Nanobody substitutions against an ABC transporter C-terminal domain-containing protein

The target, an ABC transporter C-terminal domain-containing protein from Tepidimonas sp.: TPSHPATDASAALPTPQRRLGYKERRELEALPGRIEALEAEQRTIEAELGNGTLYGRDPQRAQALAERHAAIEVALMEALERWEALDGWAREESRGSR

The starting nanobody, numbered sequentially like the target: QVQLQESGGGLVQAGGSLRLSCAASGSISGFLKLGWYRQAPGKEREQVAGIISSGGTKYADSVKGRFTISRDNDTVYLQMNSLKPEDTAVYYCAAILRKSEDTPARYAYWGQGTQVTVSS

All structures and outcomes here are computed predictions, with no experiment behind them.

1. What happens when the nanobody takes K33I in CDR1 and R106W in CDR3? The pair is predicted to destabilize the complex severely, so the starting sequence remains the working design. The binder's K33 lies against target M77, L80, E81 and E84 and forms a salt bridge with E84, while its R106 has no lasting contact. Isoleucine cannot supply that charge, but the candidate has no reliable pose, and the two substitutions cannot be judged separately.

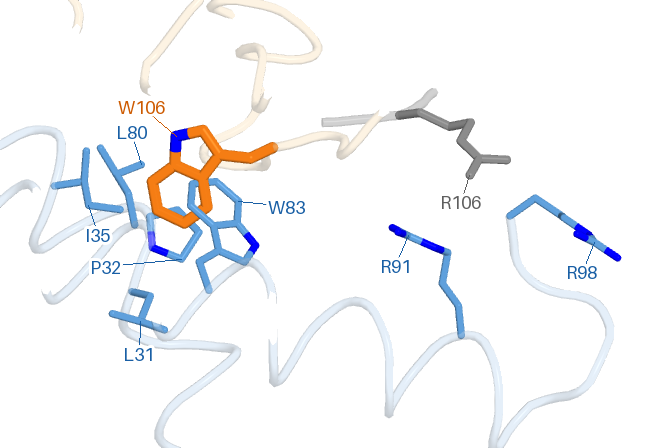
R106W, with the candidate overlaid on the earlier pose near target P32, I35, L80 and W83, showing the old side chain in gray, the new in orange and target residues in blue. Only one of the repeated predictions is pictured each time, with dashes for its possible hydrogen bonds; some don't hold up in repeat predictions, and the text doesn't count them.

2. How does the nanobody fare with S53K in CDR2 and I96F in CDR3? The modelled interface improves, and this candidate becomes the working design. Binder position 53 makes no consistent contact as serine or lysine. I96 rested on target L80 and E84, whereas F96, in a shifted pose, meets target W89, and binder W110 reaches target A90. Aromatic packing may help, though neither substitution is tested alone.

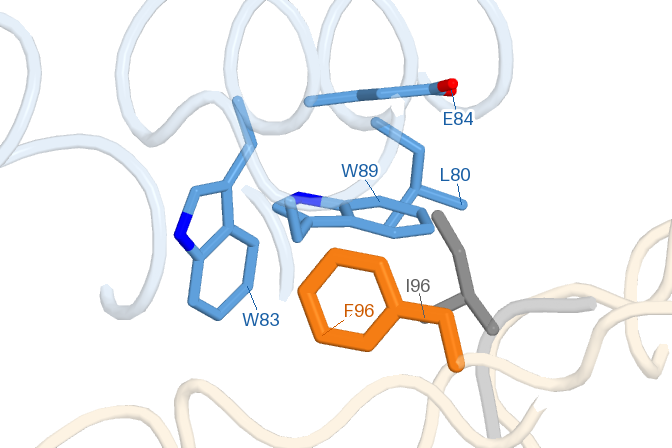
I96F with target L80, W83, E84 and W89.

3. What follows from I52V and K58H, both in CDR2? The modelled interface deteriorates sharply, and both are discarded. The binder's I52 covers target E73, L76 and M77, and its K58 lies along target M77 and E81, pairing with the latter's charge. Valine is shorter than isoleucine, and histidine is shorter than lysine and mostly neutral. Either could matter, but no dependable pose emerges to show what changes.

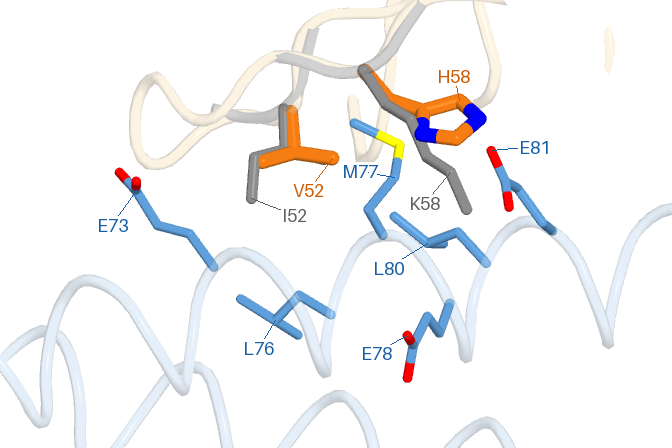
I52V and K58H, with the candidate overlaid on the earlier pose near target E73, L76, M77 and E81.

4. What does A108L in CDR3 do by itself? It is predicted to destabilize the complex greatly and is not kept. The binder's A108 only grazes target W89. Leucine instead sits against target E84 and D87, with a backbone hydrogen bond to target R91, and the pose moves. Binder K33 and F96 gain packing on target E84, but F96 leaves target W89 and binder W110 leaves target A90. In this setting, the larger side chain seems to force a poorer arrangement.

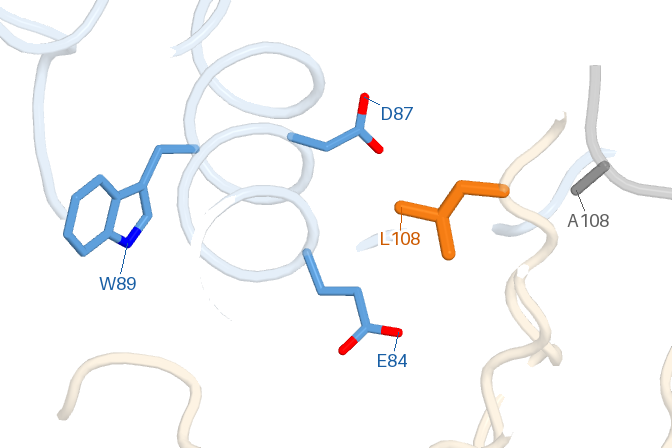
A108L with target E84, D87 and W89.

5. What is the effect of R106I in CDR3? The modelled interface improves, and the working design now includes I106. Where arginine found no stable partner, isoleucine nestles against target P32 and W83. The pose shifts: binder P104 meets target G33, and binder F96 trades target W89 for E84. The binder also gives up the packing of Y37 on target E84 and of W110 on target A90. A hydrophobic side chain plausibly suits the nonpolar proline and tryptophan rings better than a charged one.

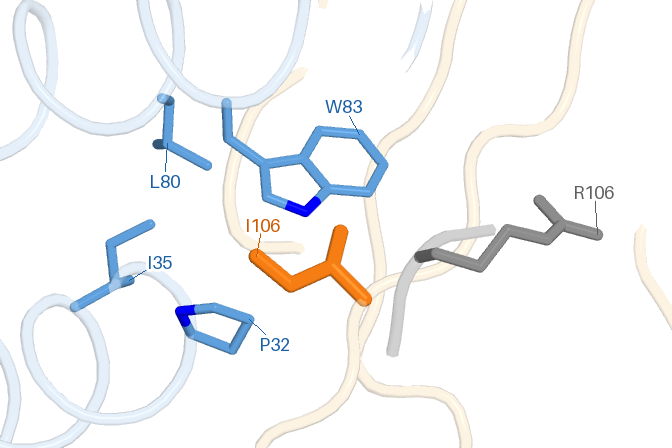
R106I, with the old binder overlaid on the new pose near target P32, I35, L80 and W83.

6. How do K33R in CDR1 and A105M in CDR3 change matters? Together they are predicted to destabilize the complex markedly, and neither carries forward. Binder K33 packs against target M77 and L80 and pairs with E84, while binder A105 just brushes target P32. Arginine keeps the charge, and both replacements add bulk. Crowding is possible, but without a trustworthy pose the cause stays open.

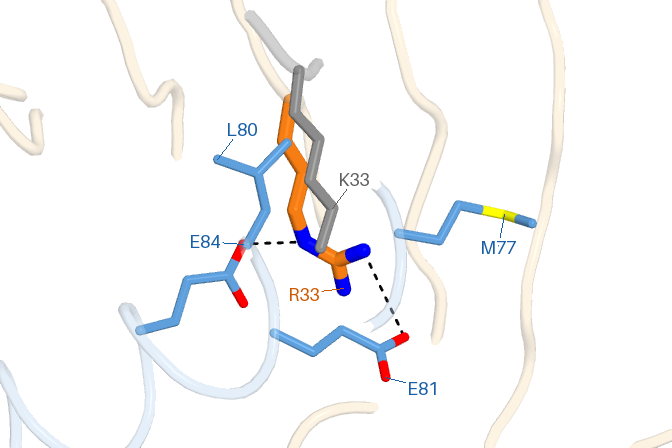
K33R with target M77, L80, E81 and E84.

7. What comes of G50D in CDR2? The modelled interface deteriorates, so glycine stays. The binder's G50 hardly reaches target M77. Aspartate does contact that methionine, but it also brings a negative charge close to target E81. Binder K33 loses its packing on target M77, and framework Q47 loses its hydrogen bond to target E81. Repulsion and crowding probably outweigh the added contact.

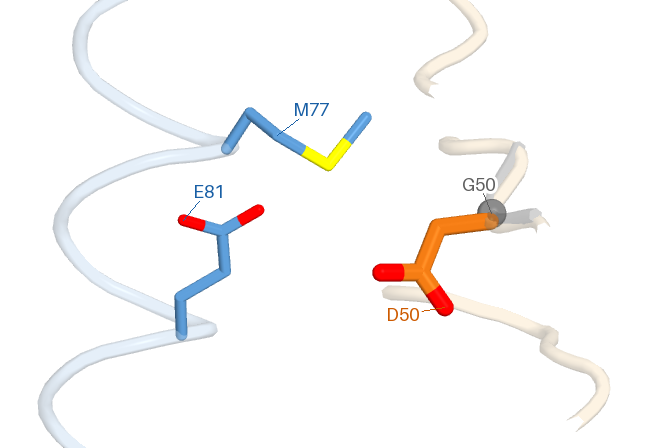
G50D with target M77 and E81.

8. Where do L32M in CDR1 and A108L in CDR3 leave the complex? The modelled interface is essentially unchanged in quality, and the working design stands. Binder M32 keeps leucine's contact with target L80 and extends to target I35. At binder position 108, leucine turns a glancing touch on target W83 into real packing, but binder K33 loses its salt bridge to target E84. Gains and losses may cancel. Unlike in candidate 4, L108 now has a tryptophan to lean on, apparently because of the pose that came with R106I.

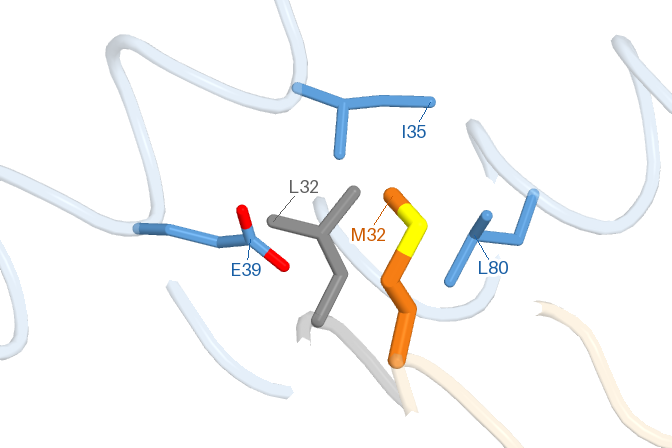
L32M with target I35, E39 and L80.

9. What about Y107E with A108L, side by side in CDR3? This pair is predicted to stabilize the complex, and both enter the working design. Binder Y107 had no persistent contact, and E107 only skims target W83, while L108 again packs on that ring more fully than alanine. Framework Y37 regains its packing on target E84, and the backbone of binder G56 forms a hydrogen bond with target E73. The salt bridge from binder K33 to target E84 disappears, so the improvement does not require it. The credit belongs to the pair, since neither is tried alone on this background.

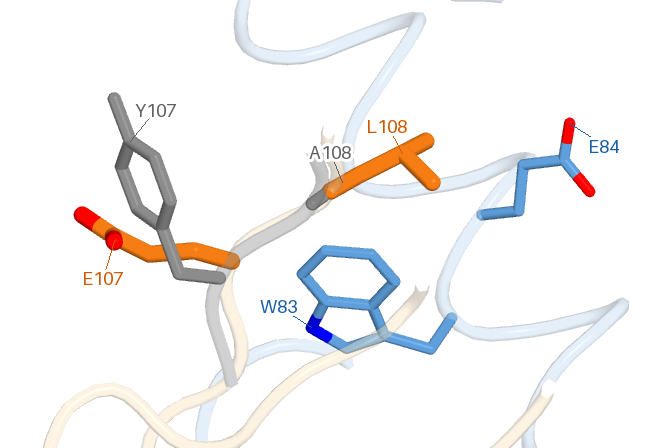
Y107E and A108L with target W83 and E84.

10. What does K33I in CDR1 do without a second substitution? The modelled interface deteriorates drastically, and lysine is retained. Binder K33 now lies across target M77 and L80 with no salt bridge, yet replacing it leaves no credible pose. Its long, flexible chain may fit there as branched isoleucine cannot, and its charge may still suit the acidic surroundings. This substitution could also account for the outcome of candidate 1.

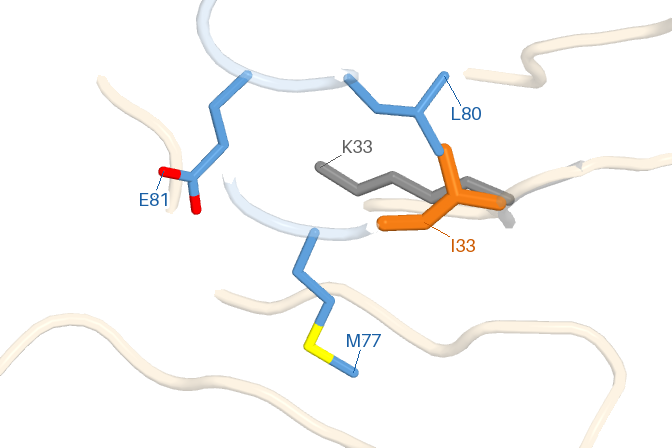
K33I with target M77, L80 and E81.

11. How does the complex respond to I52F in CDR2 and R98Q in CDR3? A large destabilization is predicted, and the working design takes neither. In a shifted pose, binder F52 keeps target M77 but exchanges E73 and L76 for L80. Binder R98 packed on target E36 and formed a salt bridge with E39, whereas glutamine offers only a hydrogen bond to E39. Binder K33 recovers its bridge to target E84 but slips off M77, and the hydrogen bonds from binder S54 to target Q42 and binder G56 to target E73 vanish. Both the displaced packing and the missing charge may contribute.

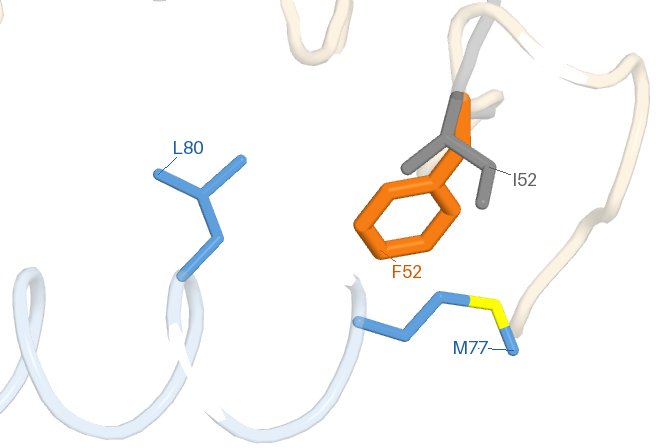
I52F, with the old binder overlaid on the new pose near target M77 and L80.

12. What results from K33H in CDR1 together with I106K in CDR3? The modelled interface deteriorates steeply, and both are dropped. Binder H33 keeps target M77 and L80 and adds hydrogen bonds to E81 and E84. Binder K106 abandons target P32 and W83 for I35 and a salt bridge with E39. As the pose moves, framework R45 pairs with target E92 but nears the like-charged target R95. The binder's I52, S54 and G56 lose their holds on target L76, Q42 and E73, respectively. The new polar contacts seem poor compensation, though the blame cannot be divided.

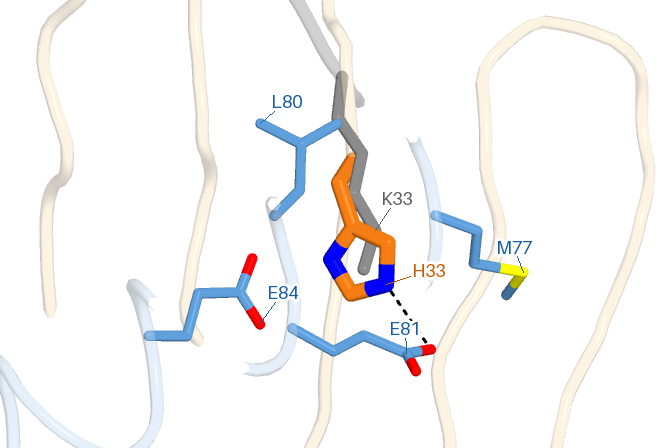
K33H with target M77, L80, E81 and E84.

13. What if K33R in CDR1 accompanies F96I, which restores the original CDR3 residue? The combination is predicted to destabilize the complex and is set aside. Binder R33 retains target M77 and L80 and forms salt bridges with E81 and E84. Binder I96 keeps phenylalanine's contacts with target L80 and W83 but not E84, which binder L108 now touches. Binder I52 also loses target L76, and binder R98 loses target E36. The lost packing may matter more than the added charge pairing, but either substitution could be responsible.

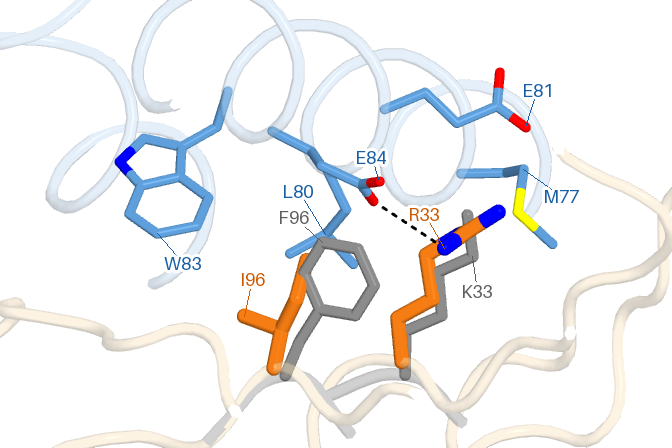
K33R and F96I with target M77, L80, E81, W83 and E84.

14. How do L32V in CDR1 and G55F in CDR2 fare? The modelled interface deteriorates heavily, so the working design is unchanged. Binder L32 rests on target L80, and binder G55 makes only faint contact with target E73. Valine may fall short of its partner, and phenylalanine may crowd or stiffen the loop. These remain guesses, as the candidate settles into no convincing pose.

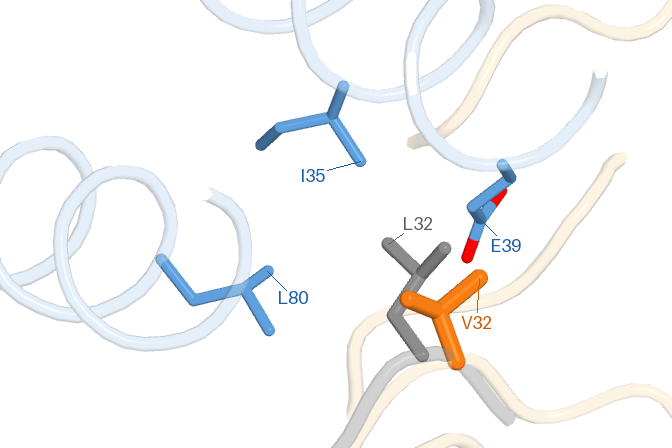
L32V with target I35, E39 and L80.

15. What does I52F in CDR2 do alone? It is predicted to destabilize the complex and is not adopted. The ring sits on target M77, L80 and E81, leaving isoleucine's partners E73 and L76. Binder K33 again swaps its packing on target M77 for a bridge to E84, and binder S54 loses its hydrogen bonds to target Q42 and E73. The bulkier residue probably unseats the loop. The setback is smaller than in candidate 11, suggesting that R98Q carried its own cost there.

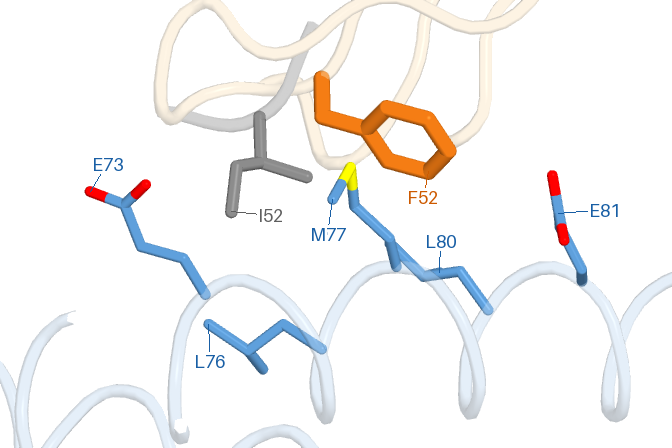
I52F with target E73, L76, M77, L80 and E81.

16. And what does I52M do at the same CDR2 position? The modelled interface deteriorates, and isoleucine stays. Methionine keeps target L76 and M77 but trades E73 for L80. Binder K33 and K58 both lose their packing on target M77, and binder S54 loses its hydrogen bond to target Q42. Like phenylalanine, it reaches toward target L80 and disturbs its neighbours, so shape appears to matter here as well as hydrophobicity.

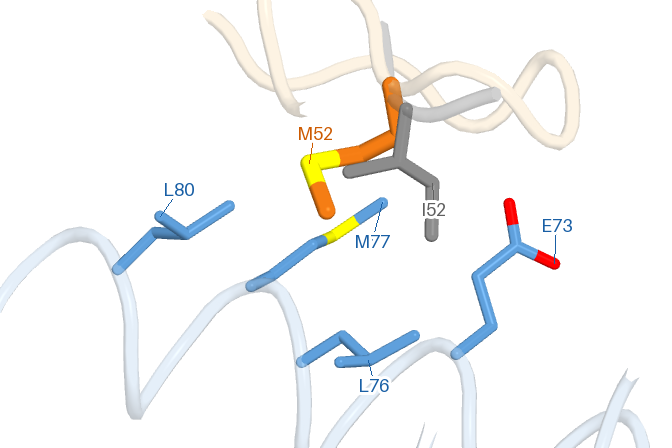
I52M with target E73, L76, M77 and L80.

The best design overall is candidate 9, which carries S53K, I96F, R106I, Y107E and A108L. Its interface is modelled with confidence and is greatly improved over the start.

Its sequence: QVQLQESGGGLVQAGGSLRLSCAASGSISGFLKLGWYRQAPGKEREQVAGIIKSGGTKYADSVKGRFTISRDNDTVYLQMNSLKPEDTAVYYCAAFLRKSEDTPAIELYWGQGTQVTVSS

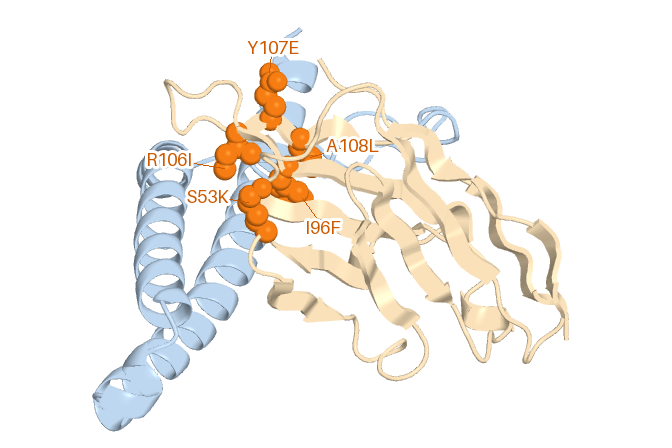
The whole final complex, with the target in pale blue, the binder in pale orange and side chains that differ from the start as orange spheres.

The predictions favor a binder that covers the nonpolar face of the target's helices and meets the surrounding glutamates with polar or positive groups. Target L76, M77 and L80 take aliphatic packing from binder L32, K33, I52 and K58. Isoleucine is preferred at 52, and no candidate replacing lysine at 33 does as well. Around target W83 and P32, the predictions favor hydrophobic CDR3 residues: aromatic F96, I106, P104 and, in the pose that comes with I106, L108. The gain from isoleucine at 106 is the only one traced to a single substitution.

Around that core, the favored design pairs binder K58 with target E81 and binder R98 with target E39. Hydrogen bonds run from binder Y37 to target E84, from binder S54 to target Q42 and E73, and from the backbone of binder G56 to target E73. The predictions argue against an acidic residue at binder position 50 near target E81, a longer or bulkier side chain at 52, isoleucine at 33, and extra salt bridges that come at the expense of existing packing.